The target is cytochrome c from Thiomicrorhabdus.

Target sequence: MTKEVVEDAQAAVEASTETASAGVNGQQAYSTCIGCHGANGEGGVGPQLNNQAPADIVAKLEKYKAGEQMGPMTGMMAPMAQGLSSEQMEAIAAFIGAK

Starting minibinder sequence: SNPVIERAMEEVKNMSKGELKKIVFSAVEEVRRLARLAGDKISMRIVEFFAELAKYATVKELKNIWVSLMAMKEETEQKLANQ

The predicted pose of the binder on its target:
């Protein structure tokens, strides 16, 4: 059984408009990532994220933002990463990364 | 979870691929219009990428793209309301 009760608690935090991670709502910041990585980070057009350590996710996002060639999808991930602050990257990674 | 995301998922839960393509491309047009009005160049690049992906997407991928587009729509509407 998944942690649907945990999702309900996170929704209540979002209703307060305050995030738990660096003042940023990780679920909200992850919303544009859903299109490629899935609502639960299970993968799709893009790779699975929910099996990656949060620190690894942040490191990859920082490299994309810096314009490093990371593979064939660098052209699309770079703009997505450029729209994110370091705080948003950490919140996204904490939200979607491996637990 | 985020109410916009949950509503978006529920709206398309049982849609066929043909129905999904229609609403996804309609959402692309709306988000493009809103992003342009807001001057949100990052969102404009992202919505064009989703438009290209949607051309060849599976049902599951179209549902995911739809959800992201609805979240982007809400965010961009909020930006415009704050201008």
């Amino acid at each position: 059984m998944t942690k649907e009760v945990v999702e309900d608690a996170q929704a209540a935090v979002e209703a307060s408009t305050e995030t738990a991670s660096a003042g940023v709502n990780g679920q909200q910041a992850y919303s544009t990532c859903i299109g490629c990585h899935g609502a639960n980070g299970e993968g799709g057009v893009g790779p699975q994220l929910n099996n990656q350590a949060p620190a690894d996710i942040v490191a990859k996002l920082e490299k994309y933002k810096a314009g490093e060639q990371m593979g064939p999808m660098t052209g699309m991930m770079a703009p997505m990463a450029q729209g994110l602050s370091s705080e948003q990257m950490e919140a996204i990674a904490a939200f979607i990364g491996a637990k | 979870s985020n109410p916009v995301i949950e509503r978006a998922m529920e709206e398309v839960k049982n849609m066929s691929k043909g129905e999904l393509k229609k609403i996804v491309f309609s959402a692309v047009e709306e988000v493009r219009r809103l992003a342009r009005l807001a001057g949100d160049k990052i969102s404009m690049r992202i919505v064009e990428f989703f438009a290209e992906l949607a051309k060849y997407a599976t049902v599951k991928e179209l549902k995911n793209i739809w959800v992201s587009l609805m979240a982007m729509k809400e965010e961009t509407e909020q930006k415009l309301a704050n201008q």

Every structure and binding effect below is computed; nothing has been measured.

## Candidate 1

The starting binder is the initial reference. Mutation p.Glu61Tyr replaces a helix 4 glutamate resting on target Val45. The model suggests that affinity falls far below the reference. No reliable pose emerges; tyrosine may be too bulky beside this target loop.

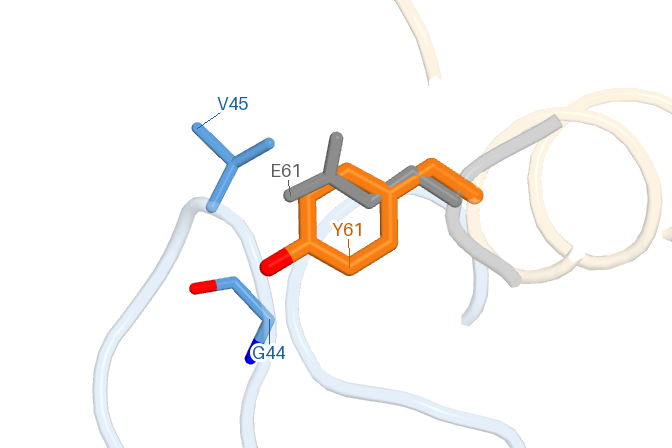
Close-up of p.Glu61Tyr with target Gly44 and Val45, showing the old side chain in gray, the new in orange and target residues in blue. The close-ups each come from a single predicted structure, whose polar contacts are dashed; the text follows the consensus of the predictions, so the two can differ.

## Candidate 2

Mutation p.Ile42Leu alters a helix 3 contact with target Gln82 and Gly83, and p.Asn64Ser a helix 4 contact with target Ile34 and Gly35. Binding drops steeply, per the model. Ser64 keeps those partners, but Leu42 only grazes target Pro79, Met80 and Gly83. Binder Glu75 gains a hydrogen bond to target Ser31, while binder Lys60 loses its salt bridge to target Glu42. Looser packing at 42 may contribute, though neither mutation is isolated.

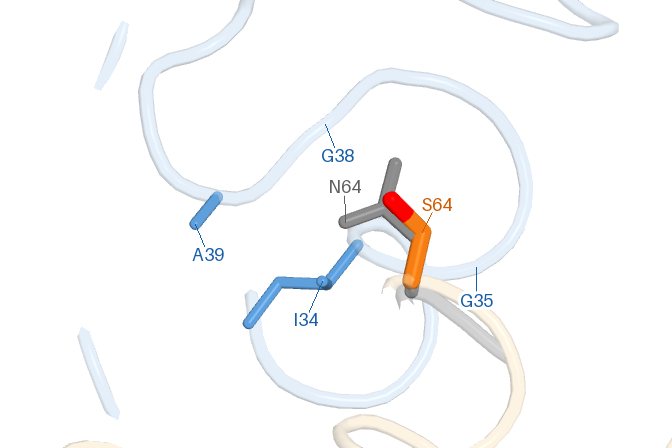
Mutation p.Asn64Ser with target Ile34, Gly35, Gly38 and Ala39.

## Candidate 3

Mutations p.Ile65Leu and p.Met72Phe change helix 4 residues touching target Gly35 and Thr32, respectively. The prediction is a large regression from the reference. The complex cannot be placed with confidence; altered branching or a rigid ring could each spoil a close fit.

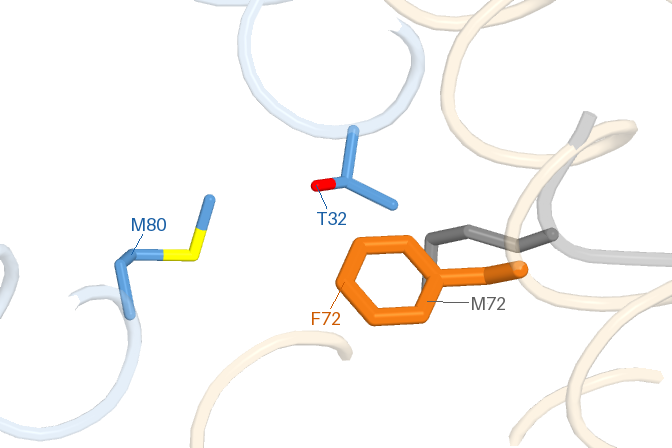
Mutation p.Met72Phe with target Thr32 and Met80.

## Candidate 4

Mutation p.Asn64Arg puts a long, charged side chain where asparagine meets target Ile34 and Gly35. This variant is predicted to engage the target far less strongly than the reference. With no dependable pose, a poor fit for arginine is only a guess.

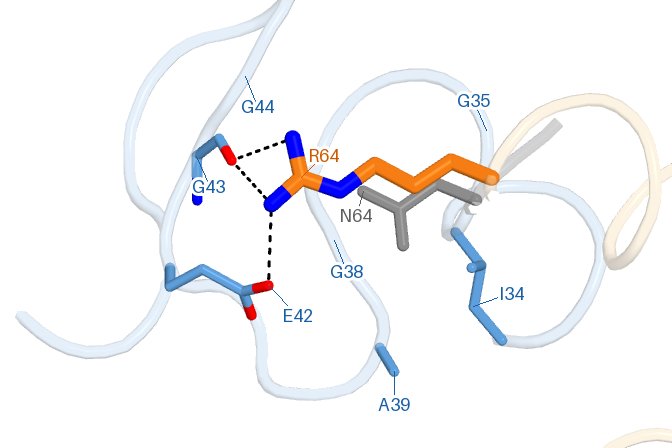
Mutation p.Asn64Arg with target Ile34, Gly35, Gly38, Ala39 and Glu42 to Gly44.

## Candidate 5

Mutation p.Asn64Tyr places a ring at the same contact with target Ile34 and Gly35. The binder bearing it underperforms the reference in the model. Tyr64 keeps both partners, reaches target Gly38 and Ala39, and hydrogen-bonds to target Glu42. However, binder Phe49, Lys60 and Ile65 lose target Met73, Glu42 and Gly35, respectively. The ring seems to gain contacts at the expense of the surrounding fit.

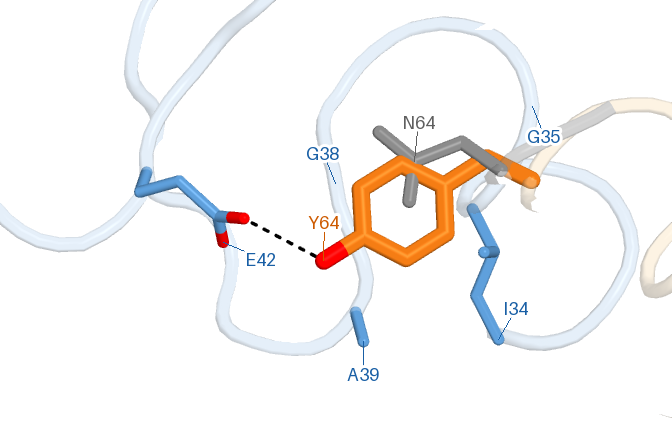
Mutation p.Asn64Tyr with target Ile34, Gly35, Gly38, Ala39 and Glu42.

## Candidate 6

Mutation p.Glu61His revisits the contact with target Val45, while p.Glu75Gln changes a helix 4 residue without a lasting partner. The model suggests higher affinity, and both mutations enter the reference. His61 lies against target Gly44 and Val45, perhaps fitting where the larger tyrosine does not. Gln75 hydrogen-bonds to target Ser31 and the backbone of target Gln28; unlike glutamate, its amide can donate to a carbonyl. Either mutation could explain the gain, which comes despite losing binder Lys60's salt bridge.

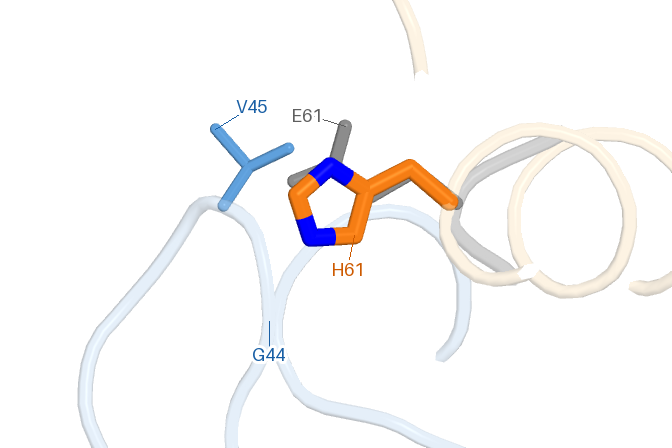
Mutation p.Glu61His with target Gly44 and Val45.

## Candidate 7

Mutation p.Lys22Arg changes a helix 2 residue with no persistent target contact. Binding holds about steady, per the model, and the reference stands. Arginine preserves the charge and likewise finds no partner.

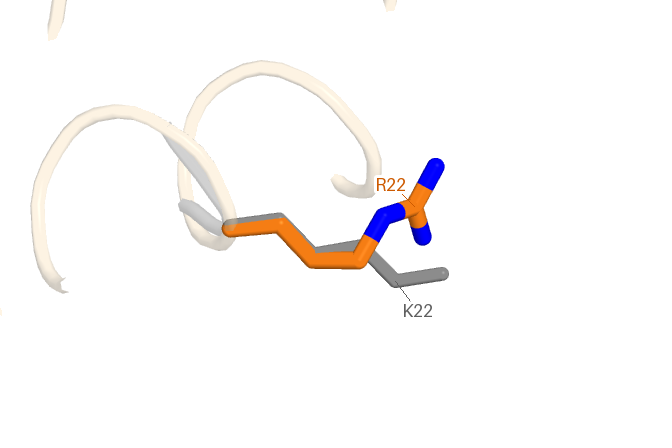
Mutation p.Lys22Arg, with the old binder overlaid on the new pose and no target residue near enough to draw.

## Candidate 8

Mutation p.Phe49Ile replaces a helix 3 ring touching target Cys36, Met73 and Met76. The prediction is an improvement, and Ile49 joins the reference. It sits against target Met76, Pro79 and Met80, and binder Leu53 now also reaches target Met76. A smaller, branched hydrophobe apparently nestles better into this methionine-rich patch.

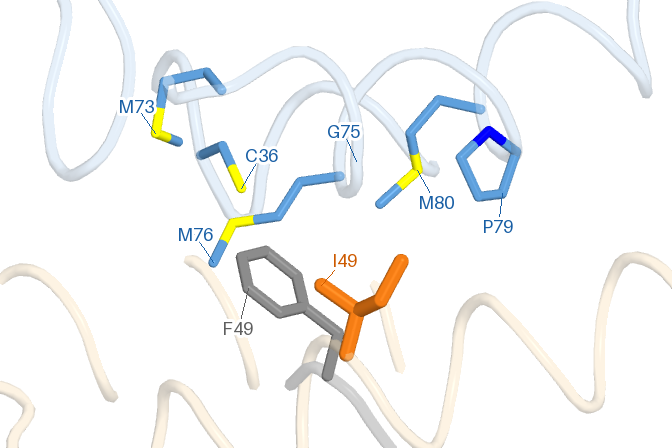
Mutation p.Phe49Ile with target Cys36, Met73, Gly75, Met76, Pro79 and Met80.

## Candidate 9

Mutation p.Phe50Asn swaps the helix 3 ring covering target Gly35 and Met80 for a small amide. The variant is predicted to engage the target much more weakly than the reference. Asn50 merely brushes target Gly35. Despite new contacts elsewhere, binder Met9, Asn64 and Ile65 lose target Ala39, Ile34 and Gly35, respectively. Glycine leaves backbone exposed, and a broad ring probably covers it better.

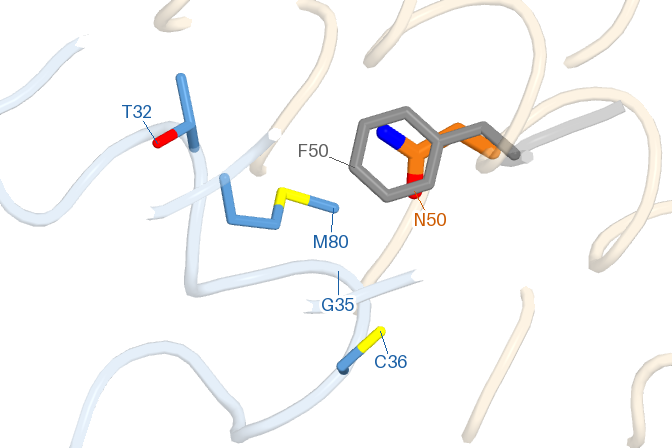
Mutation p.Phe50Asn with target Thr32, Gly35, Cys36 and Met80.

## Candidate 10

Mutation p.Phe50Ile replaces that same ring, and p.Leu53Met changes a helix 3 contact with target Val45 and Met76. In the model, this binder badly underperforms the reference. No credible pose results. Losing the ring again is a plausible cause, but methionine may share the blame.

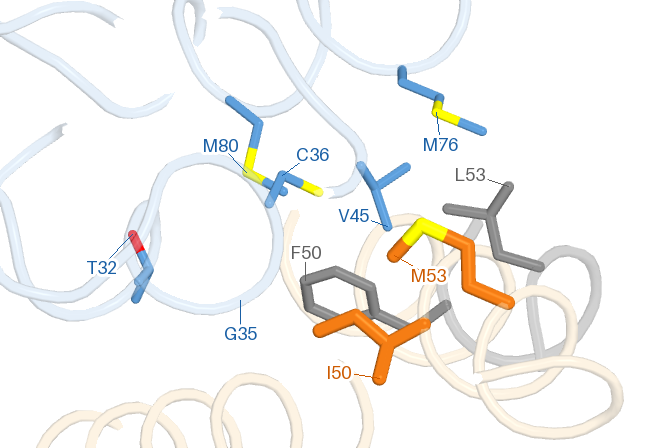
Mutations p.Leu53Met and p.Phe50Ile with target Thr32, Gly35, Cys36, Val45, Met76 and Met80.

## Candidate 11

Mutation p.Phe50Tyr adds a hydroxyl to the ring over target Gly35 and Met80, while p.His61Gly removes the side chain touching target Gly44 and Val45. The model leaves affinity about where it was, so neither is kept. Tyr50 retains the packing and hydrogen-bonds to the backbone of target Thr32 and Gly35, while Gly61 loses contact. Binder Lys60 regains its salt bridge, and binder Ser68 trades a backbone bond from target Thr32 to Ile34. Gains and losses may cancel.

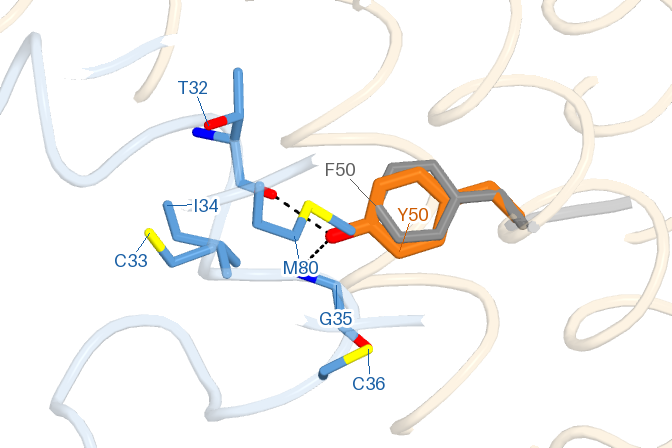
Mutation p.Phe50Tyr with target Thr32 to Cys36 and Met80.

## Candidate 12

Mutation p.Ile42Phe enlarges the residue against target Gln82 and Gly83, and p.Ala71Val enlarges a helix 4 residue skimming target Ser31. Binding drops, per the model. Phe42 shifts to target Met80 and Gly83, and Val71 settles against target Ser31. Other contacts form, but binder Met9, Phe50 and Asn64 lose target Ala39, Met80 and Ile34, respectively. Either enlargement might nudge the binder out of position.

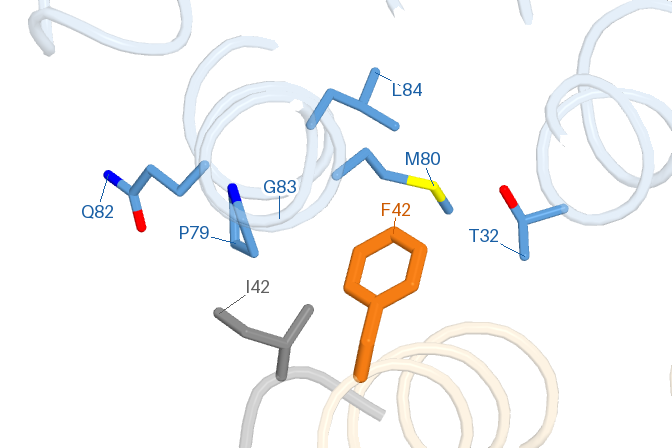
Mutation p.Ile42Phe with target Thr32, Pro79, Met80 and Gln82 to Leu84.

## Candidate 13

Mutation p.Ile5Phe changes a helix 1 contact with target Ser31 and Ile34, and p.Val67Gln a helix 4 contact with target Ile34. The prediction is a severe regression. Gln67 still touches target Ile34, but Phe5 has no stable partner and binder Met9 loses target Ala39. The target's isoleucine probably prefers compact, nonpolar neighbours, which both mutations remove.

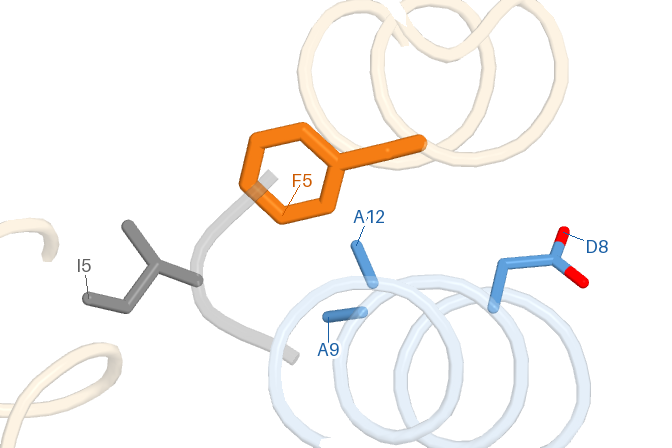
Mutation p.Ile5Phe with target Asp8, Ala9 and Ala12, the old binder overlaid on the new pose.

## Candidate 14

Mutation p.Ser1His changes the terminal residue grazing target Gln27, and p.Leu53Thr shortens the side chain against target Val45 and Met76. The variant is expected to engage the target far less strongly than the reference. His1 remains marginal, Thr53 keeps only faint contact with target Met76, and binder Met9 loses target Ala39. Lost hydrophobic reach at 53 is the likelier cause, though it is not tested alone.

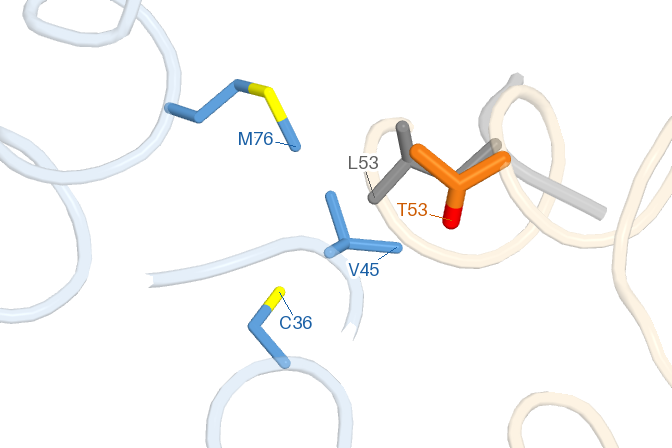
Mutation p.Leu53Thr with target Cys36, Val45 and Met76.

## Candidate 15

Mutation p.Ser68Asn replaces a helix 4 serine that rests on target Thr32 and hydrogen-bonds to the backbone of target Ser31, Thr32 and Gly35. This binder falls far short of the reference in the model. Its pose is unresolved; the larger amide probably cannot fit where the hydroxyl does.

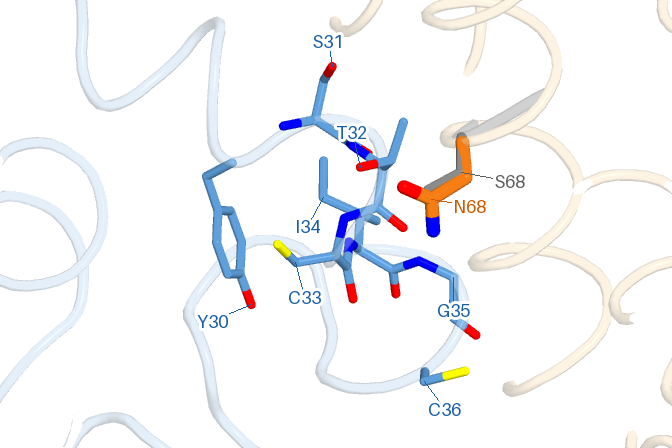
Mutation p.Ser68Asn with target Tyr30 to Cys36, the variant overlaid on the earlier design's pose.

## Candidate 16

Mutation p.Arg45Gln changes a helix 3 residue that touches target Pro79 and hydrogen-bonds to target Gln82. The model suggests essentially unchanged affinity, and the reference stands. Gln45 keeps the proline contact without the hydrogen bond, implying that this bond adds little.

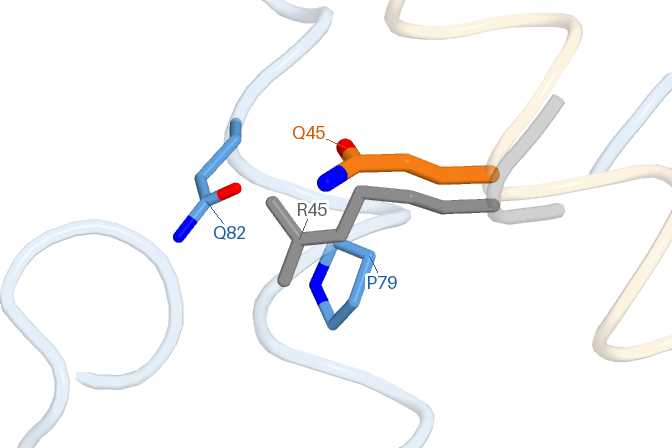
Mutation p.Arg45Gln with target Pro79 and Gln82.

## The resulting design

The best design is candidate 8, carrying p.Phe49Ile, p.Glu61His and p.Glu75Gln. It is predicted to bind far better than the starting binder, with a confidently modelled interface.

Final sequence: SNPVIERAMEEVKNMSKGELKKIVFSAVEEVRRLARLAGDKISMRIVEIFAELAKYATVKHLKNIWVSLMAMKEQTEQKLANQ

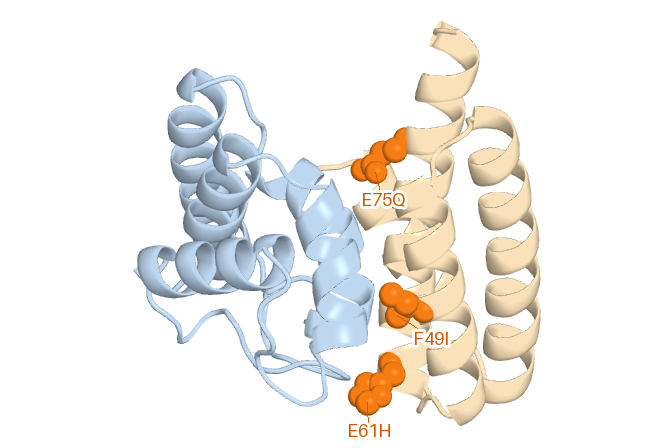
The whole final complex, with the target pale blue, the binder pale orange and side chains that differ from the start as orange spheres.

## What the predictions favor

Binder helices 3 and 4 carry most of the interface. Against target Met76, Pro79 and Met80, the predictions favor isoleucine over phenylalanine at binder position 49. They favor an aromatic ring at 50, over target Gly35 and Met80, and the small Ser68 hydroxyl against the backbone of target Ser31, Thr32 and Gly35. Binder Asn64 outperforms the larger arginine and tyrosine. Binder His61, beside target Val45, and Gln75, bonding to target Ser31, are favored as a pair.

Paired mutations suggest, less firmly, keeping the binder's nonpolar Ile5, Ile42, Leu53, Ile65, Val67 and Met72. The charged contacts of binder Arg45 and Lys60 appear dispensable. The predictions disfavor tyrosine at binder position 61, extra bulk at 64 or 68, and loss of the ring at 50; added contacts seem of little use when they disturb the neighbouring fit.